# Refining a nanobody against ribosomal protein bS16

The target was bS16, a protein of the small subunit of the bacterial ribosome.

Target sequence: MLVKIRLMRIGSKKNPFYRIVATDSRSPRDGKFLEILGHYDPRKKPHHVEINTDRVKDWISKGAQPTVRVGRLISELN

The site comprised two helices and their adjoining loops, which a nanobody approached with its CDR2 and CDR3 loops.

Starting nanobody: QVQLQESGGGLVQAGGSLRLSCATSTHLSSLVSVAWFRQAPGKEREFVAVLLLTFNITDYANSVKNRFTISRDNAKNTVYLQMNSLKPEDTAVYYCAAGLKFGRYRDPESWSNWGQGTQVTVSS

Predicted starting complex, target first:
């Protein structure tokens, strides 16, 4: 497995804001990413999530593995 | 092992519609994905559609895009393939497959849980 789809925190612990990113699974967690696939703002009600679904499914179709956290986040939208 | 049973196949005129069902032995919440594949005589099994259950995201082979729709009913543990504007080229045995892990979902070799198949025949 070479690519993961994961959350990258770009806010702070108290004010979290996230990117949803494709990354090489061998890269450091806070290292460079391959593509930004969306954003997640948990401070909004309802939660603000923007996802490029075409890019997500393209990555998954090539073998990318979403993390449990990303899977959980997206399932809450539906 | 997840057991899968397809139904809803049959003979239909070109331009017609059919809905296939894939009943699963487990709750859909325990699955990551369900896909439809098809195999025409003398050809290899080819990808038709996938529902990434975790994301509620769908993908389709180009040949069926905008004509076929994959959907689900969680209460019945069933995934559907609505097939509209059917063509003779859609004639095949249709198989459903289920996954417990994400993978290269267009490749038949990425799937280990298959139904027995249901025949769809589209007459011209």
């Amino acid at each position: 497995m070479l690519v993961k789809i994961r959350l990258m925190r770009i806010g702070s612990k108290k004010n979290p804001f996230y990117r949803i990113v494709a990354t090489d699974s061998r890269s450091p967690r806070d290292g460079k990413f391959l593509e930004i696939l969306g954003h997640y703002d948990p401070r909004k009600k309802p939660h603000h999530v923007e996802i490029n679904t075409d890019r997500v499914k393209d990555w998954i179709s090539k073998g990318a593995q979403p993390t449990v956290r990303v899977g959980r986040l997206i399932s809450e939208l539906n | 092992q997840v057991q899968l049973q397809e139904s809803g196949g049959g003979l239909v005129q070109a331009g017609g519609s059919l809905r296939l069902s894939c009943a699963t032995s487990t709750h859909l919440s325990s699955l990551v994905s369900v896909a439809w594949f098809r195999q025409a005589p003398g050809k290899e099994r080819e990808f038709v559609a996938v529902l990434l259950l975790t994301f509620n995201i769908t993908d389709y082979a180009n040949s069926v895009k905008n004509r076929f729709t994959i959907s689900r009913d969680n209460a019945k543990n069933t995934v559907y393939l609505q097939m509209n504007s059917l063509k003779p080229e859609d004639t095949a045995v249709y198989y459903c497959a289920a996954g417990l892990k994400f993978g290269r979902y267009r490749d038949p070799e990425s799937w280990s849980n298959w139904g027995q198949g249901t025949q769809v025949t589209v007459s011209s």

On the target, one helix supplied Lys57, Ile60, Ser61 and Lys62, and the other Gly71, Ile74 and Ser75. Gln65 and Pro66 lay in the loop between them, and Asn78 ended the chain. Residues are numbered sequentially along each chain, not by an antibody scheme. All structures, and all gains or losses in binding, were computed rather than measured. Each step made substitutions in the best nanobody so far, called the current lead.

## Step 1. Positions 54, 55 and 102

Changing Thr54 to Val and Phe55 to Leu in CDR2, with Phe102 to Tyr in CDR3, greatly improved predicted binding. Thr54 had rested on target Gly71, whereas Val54 only grazed target Ser75. The smaller Leu55 gave up target Ile60, Pro66 and Val70, but kept Gly71, Ile74 and a backbone hydrogen bond to Asn78. Tyr102, like the phenylalanine, lay against target Pro66 and made a backbone hydrogen bond to Gln65. Leucine may have fitted more easily between the helices, although no single substitution could be credited. The variant became the current lead.

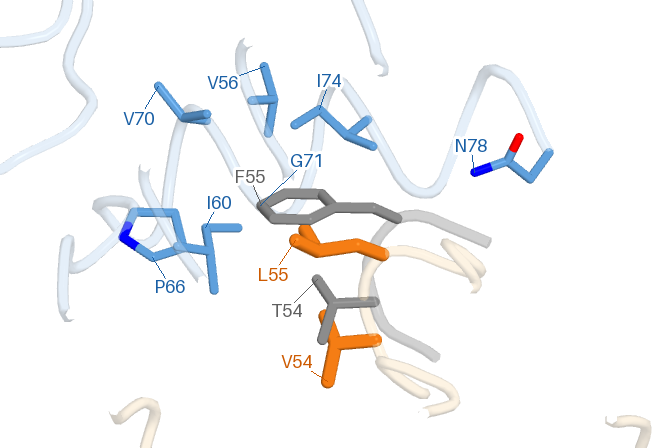
Phe55 to Leu and Thr54 to Val, with old side chains gray, new ones orange, and target residues including Ile60, Gly71 and Ile74 blue. Each close-up shows one of several predicted models, with close polar atoms joined by dashes; the text follows the consensus of the predictions, so the two can differ.

## Step 2. Positions 54 and 101

The calculation favored Val54 to His combined with Lys101 to Arg. His54 brushed target Gly71 as well as Ser75, while position 101 in CDR3 had no persistent target contact with either side chain. Such faint contacts did not explain the gain. Both substitutions were carried forward.

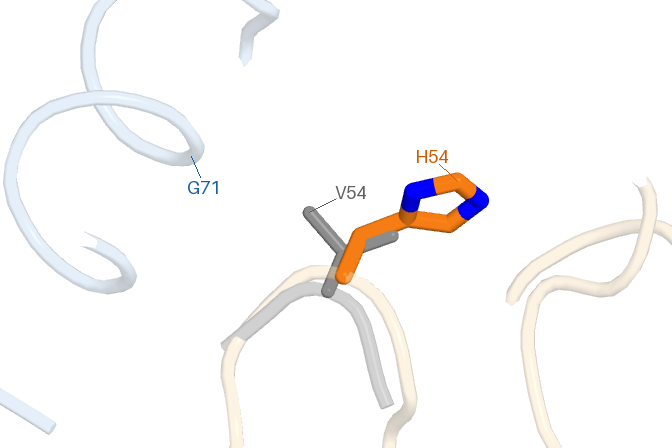
Val54 to His beside target Gly71.

## Step 3. Positions 102 and 105

Tyr102 to Phe with Tyr105 to Arg sharply reduced predicted binding. In the current lead, Tyr105 of CDR3 lay across target Ile60 and Ser61 and hydrogen-bonded to the backbone of Lys57. The variant could not be placed reliably on the target. A flexible, positive arginine plausibly made a poor replacement for a ring near the target's lysines, but its effect was not isolated.

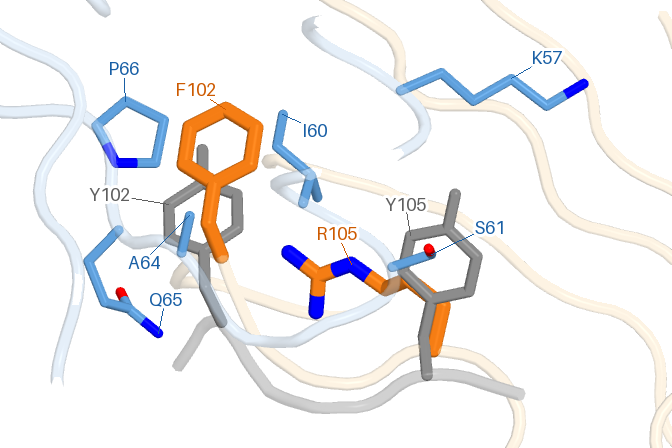
Tyr102 to Phe and Tyr105 to Arg, with target Lys57, Ile60, Ser61 and Pro66.

## Step 4. Position 102

On its own, Tyr102 to Ile was strongly disfavored by the calculation. The tyrosine had engaged target Gln65 and Pro66, and no dependable model of the complex emerged with isoleucine. Flat aromatic rings often stack well on proline, which suggested that a branched aliphatic side chain had the wrong shape here.

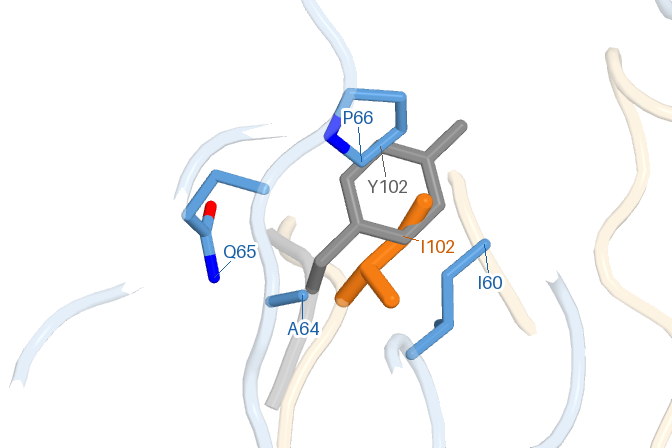
Tyr102 to Ile, overlaid on the earlier design's pose near target Gln65 and Pro66.

## Step 5. Positions 55, 104 and 105

A variant combining Leu55 to Ala, Arg104 to Lys and Tyr105 to Trp was far inferior by the score. The original residues had covered both target helices, Leu55 at Gly71 and Ile74, Arg104 at Lys62, and Tyr105 at Ile60 and Ser61. The new binding geometry was uncertain. Alanine's smaller nonpolar surface or tryptophan's bulk might have been responsible.

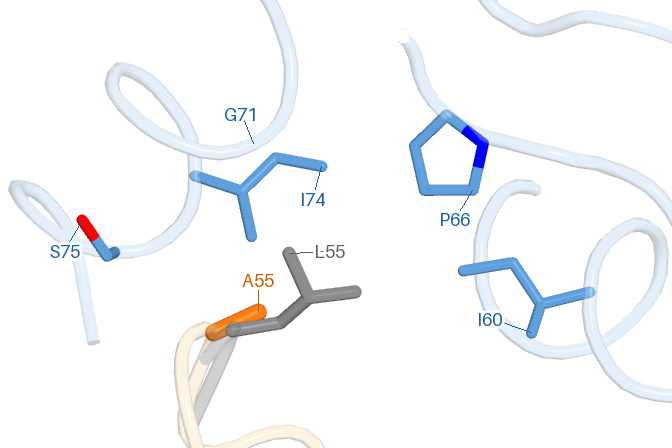
Leu55 to Ala, overlaid on the earlier design's pose near target Gly71 and Ile74.

## Step 6. Position 57

Ile57 to Leu, in CDR2, was expected to enhance affinity. Isoleucine had touched target Thr53, Lys57 and Ile74, whereas leucine retained only Ile74. Binder Leu55 also lost its backbone hydrogen bond to target Asn78. The gain therefore did not follow from the contacts in any simple way. Leucine branches farther from the backbone than isoleucine and may have sat more comfortably. This variant became the current lead.

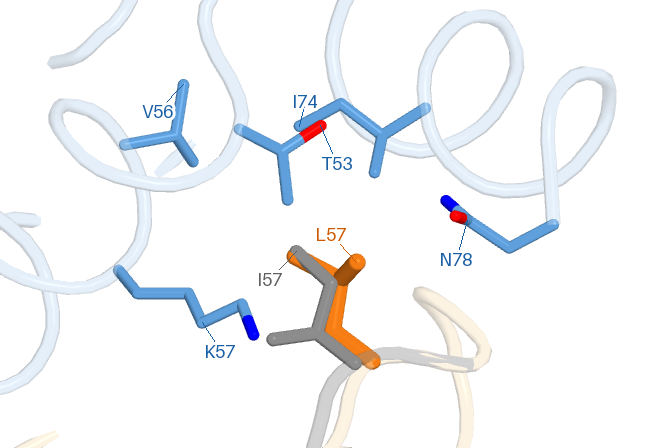
Ile57 to Leu among target Thr53, Lys57 and Ile74.

## Step 7. Positions 52, 54 and 104

Predicted binding was reduced by Leu52 to Gln, His54 to Asp and Arg104 to His. Gln52 in CDR2 still met target Ile60, but brought a polar amide to a nonpolar partner, and Asp54 remained peripheral. His104 stayed against target Lys62 and added a hydrogen bond to its backbone. Binder Tyr105 gained a backbone-to-backbone bond with target Ser61, while binder Tyr102 lost its bond to target Gln65. The new bonds apparently failed to offset the other changes.

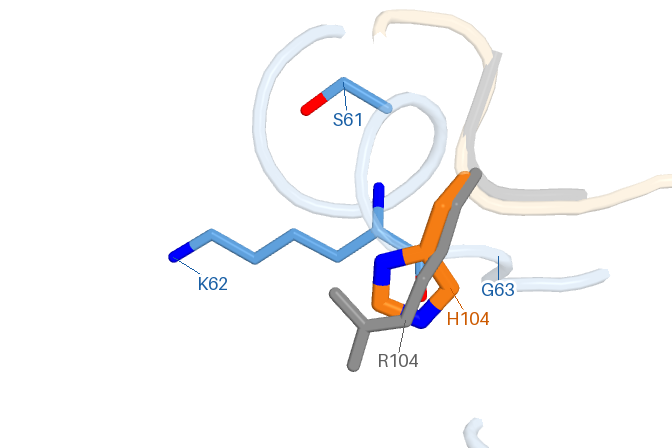
Arg104 to His beside target Ser61, Lys62 and Gly63.

## Step 8. Position 112

Ser112 to Asp left predicted binding essentially unchanged. Neither residue at this CDR3 position made lasting contact with the target, so the added charge probably had little to act on. The current lead kept serine.

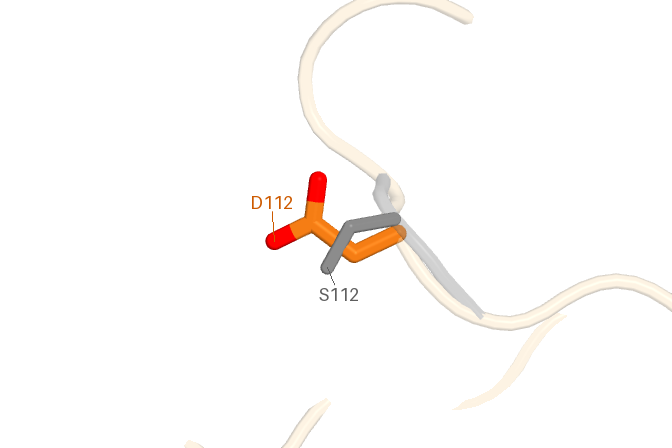
Ser112 to Asp, with no target residue close enough to be drawn.

## Step 9. Positions 55, 102 and 108

Together, Leu55 to Phe, Tyr102 to Phe and Pro108 to Ser were expected to reduce affinity greatly. In the current lead, Leu55 touched target Pro66, Gly71 and Ile74. Phenylalanine exchanged Gly71 for target Val56 and Ile60 and recovered the backbone bond to Asn78. Phe102 kept the tyrosine's contacts and also reached target Ile60, while binder Asp59 parted from target Lys57. Position 108 stayed off the interface, though losing proline could have loosened CDR3. Wider contact evidently did not ensure a better fit.

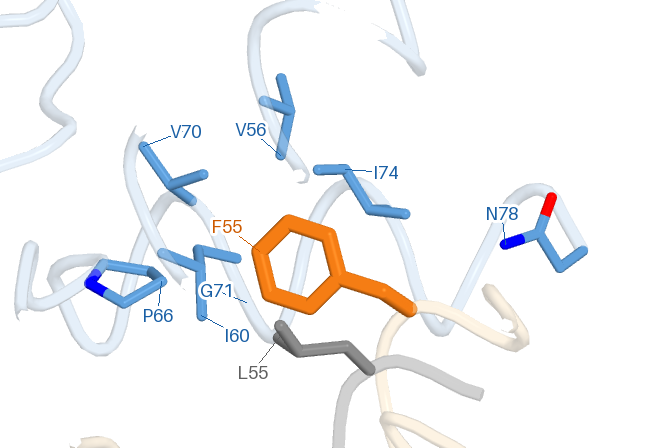
Leu55 to Phe among target Val56, Ile60, Pro66 and Ile74.

## Step 10. Positions 56, 103 and 105

The calculation disfavored the combination of Asn56 to Ile, Gly103 to Phe and Tyr105 to Phe. Ile56 kept the asparagine's contact with target Asn78, added a backbone hydrogen bond to it and reached Ser75. Phe103, like glycine, only skimmed the target. Phe105 still covered target Ile60 and Ser61 but, lacking a hydroxyl, lost the bond to the Lys57 backbone. That loss was a plausible, unproven cause.

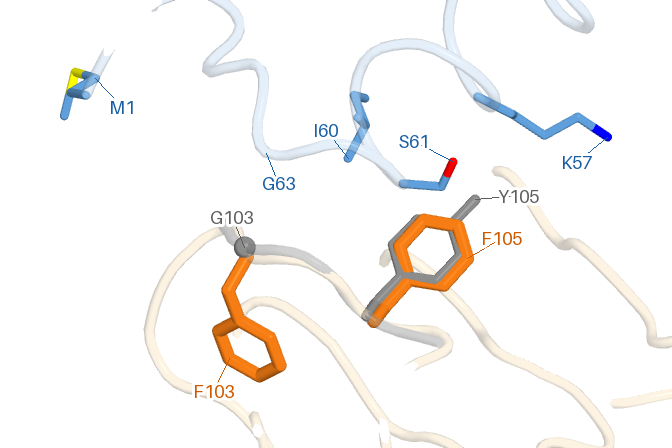
Tyr105 to Phe and Gly103 to Phe, with target Lys57, Ile60, Ser61 and Gly63.

## Step 11. Positions 58 and 104

Thr58 to Glu with Arg104 to Gln was about equal to the current lead by the score. Glu58 preserved the backbone hydrogen bond to target Lys57, a kind of interaction that need not depend on the side chain. Gln104 leaned on target Lys62 as arginine had, suggesting that positive charge was dispensable there. Neither substitution was adopted.

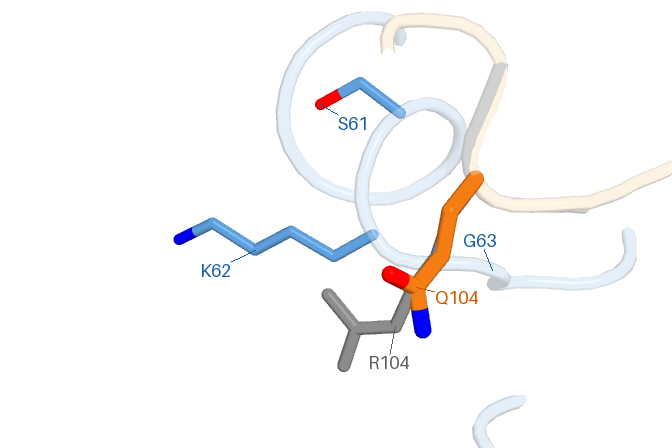
Arg104 to Gln beside target Ser61, Lys62 and Gly63.

## Step 12. Positions 55, 57 and 102

Restoring starting residues through Leu55 to Phe, Leu57 to Ile and Tyr102 to Phe greatly reduced predicted binding. Phe55 left target Gly71, spread onto Val56, Ile60 and Val70, and regained the backbone bond to Asn78. Binder Ile57 shifted from target Ile74 to Thr53, Val56 and Lys57, and binder Phe102 added target Ile60. Both CDR2 side chains thus leaned toward the first helix, apparently a poorer arrangement than that of the paired leucines.

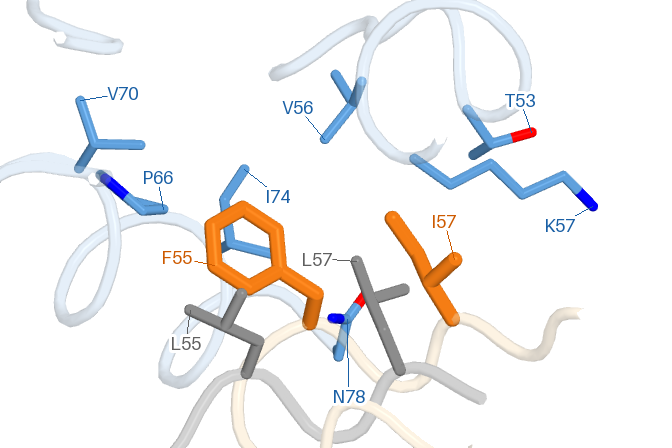
Leu55 to Phe and Leu57 to Ile, with target Thr53, Val56, Lys57 and Ile74.

## Step 13. Positions 102 and 103

Tyr102 to Trp with Gly103 to Tyr was far inferior by the score. Trp102 touched target Ile60, Gln65 and Pro66 but lacked the backbone hydrogen bond to Gln65. Despite its size, Tyr103 made only glancing contact with target Ile60 and Gly63. The added bulk may have kept the CDR3 backbone from aligning with the target loop.

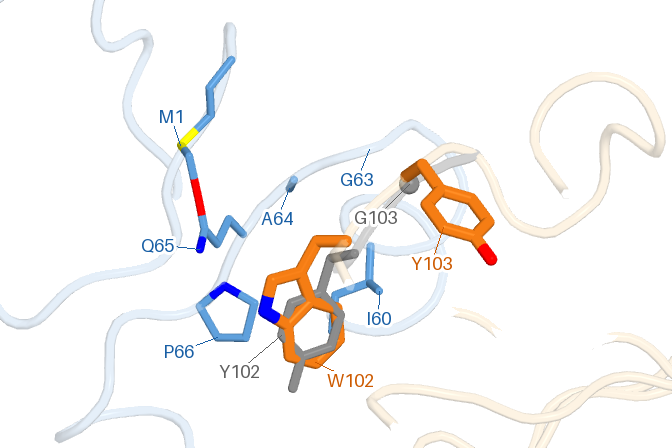
Tyr102 to Trp and Gly103 to Tyr, with target Ile60, Gly63, Gln65 and Pro66.

## Step 14. Positions 55 and 57

Leu55 to Ile and Leu57 to Phe were, as a pair, expected to reduce affinity severely. Ile55 held target Gly71 and Ile74 but lost Pro66. Phe57 kept target Ile74 and extended over Thr53, Val56, Lys57 and Ile60, while binder Tyr105 lost its bond to the target Lys57 backbone. The larger CDR2 residue may have gained its contacts at the expense of CDR3.

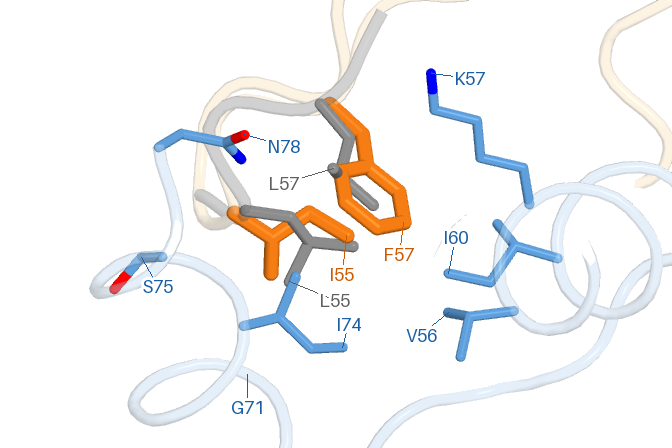
Leu55 to Ile and Leu57 to Phe, with target Lys57, Ile60, Gly71 and Ile74.

## Step 15. Positions 102 and 103

Predicted binding fell steeply with Tyr102 to Ser and Gly103 to Lys. Ser102 maintained neither the contact with target Pro66 nor the bond to Gln65, and Lys103 barely reached the target. Binder Asn56 picked up target Ser75, but binder Leu55 slipped off target Ile74. As in step 4, removing the ring at position 102 was a likely contributor.

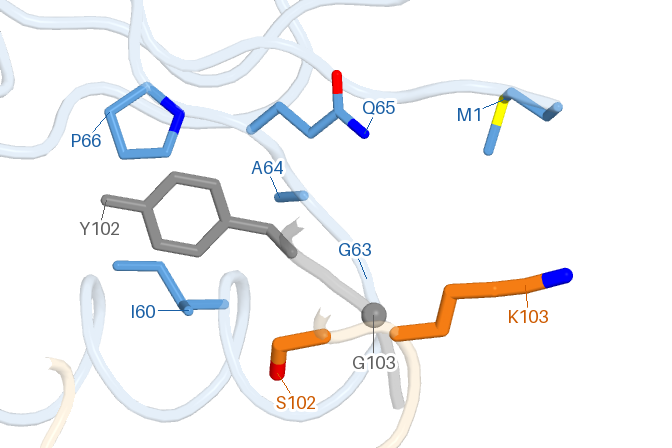
Gly103 to Lys and Tyr102 to Ser, with target Ile60, Gly63, Gln65 and Pro66.

## Step 16. Positions 54, 59 and 105

The set of His54 to Gln, Asp59 to Tyr and Tyr105 to Thr was heavily disfavored by the calculation. No trustworthy placement was found, so only the old contacts offered clues. His54 had been marginal, but Asp59 had set a negative charge beside target Lys57. Threonine was also probably too short to cover target Ile60 and Ser61 while reaching the Lys57 backbone, as Tyr105 had.

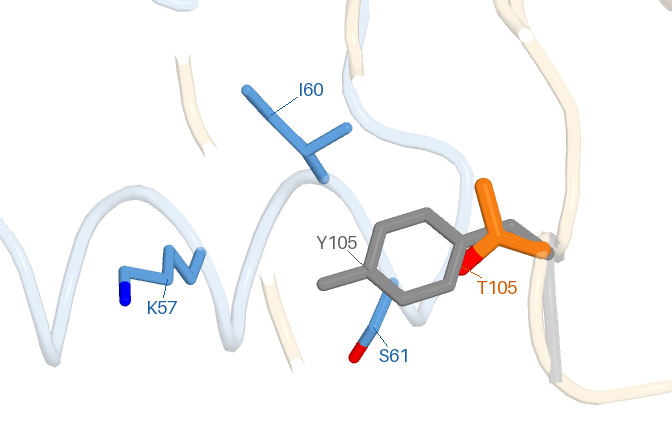
Tyr105 to Thr, overlaid on the earlier design's pose near target Lys57, Ile60 and Ser61.

## Step 17. Position 55

The single substitution Leu55 to Tyr greatly reduced predicted binding. Tyrosine kept the leucine's partners and added target Ile60, and binder Asn56 gained a backbone hydrogen bond to target Asn78. However, binder Tyr102 lost its hold on both Gln65 and Pro66 of the target. Since positions 55 and 102 shared Pro66 as a partner, the larger side chain may have crowded its neighbor out.

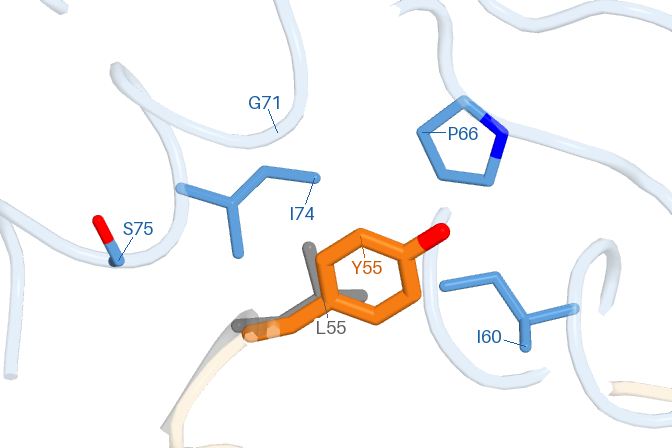
Leu55 to Tyr among target Ile60, Pro66, Gly71 and Ile74.

## Step 18. Position 102

With Tyr102 to Phe alone, predicted binding was about the same. Phenylalanine preserved the interactions with target Gln65 and Pro66 and added Ile60, although binder Asp59 lost contact with target Lys57. The hydroxyl thus appeared dispensable, which pointed to the accompanying substitutions as the likelier causes of the outcomes in steps 1, 3, 9 and 12. The current lead kept tyrosine.

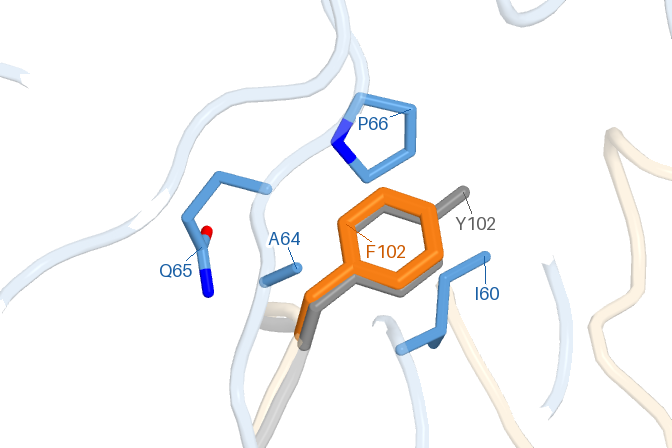
Tyr102 to Phe beside target Ile60, Gln65 and Pro66.

## The final design and what the target wants

The best design was the one reached in step 6, with predicted binding far above that of the start and a confidently modelled interface. It carried Thr54 to His, Phe55 to Leu, Ile57 to Leu, Lys101 to Arg and Phe102 to Tyr.

Final nanobody: QVQLQESGGGLVQAGGSLRLSCATSTHLSSLVSVAWFRQAPGKEREFVAVLLLHLNLTDYANSVKNRFTISRDNAKNTVYLQMNSLKPEDTAVYYCAAGLRYGRYRDPESWSNWGQGTQVTVSS

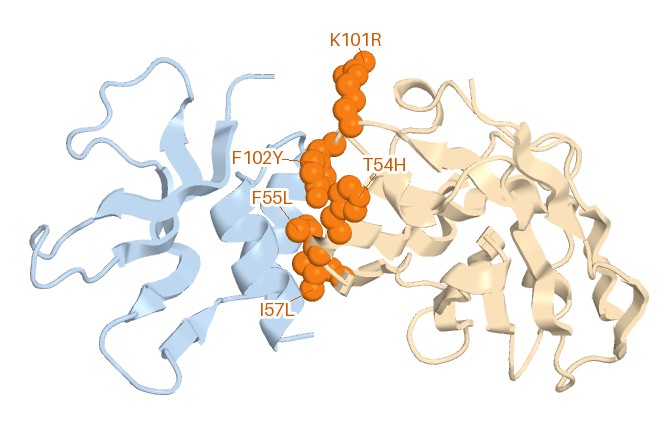
The final complex, with the target pale blue, the binder pale orange and side chains that differ from the start as orange spheres.

In CDR2, the predictions favored medium-sized nonpolar side chains, with Leu55 against target Pro66, Gly71 and Ile74, and Leu57 against target Ile74. Around them, binder Leu52 met target Ile60, binder Asn56 met target Asn78, and binder Thr58 and Asp59 met target Lys57.

In CDR3, they favored tyrosine or phenylalanine at position 102, resting on target Pro66 with a backbone bond to Gln65. They also favored keeping Tyr105, whose ring covered target Ile60 and Ser61 while its hydroxyl reached the Lys57 backbone. Every variant replacing Tyr105 or Gly103 fared worse, though neither was changed alone. Binder positions 58, 104 and 112 tolerated some polar replacements.

The predictions argued against aromatic bulk at position 55, removing the ring at 102, and gaining new contacts at the cost of the hydrogen bonds to target Gln65 and Lys57.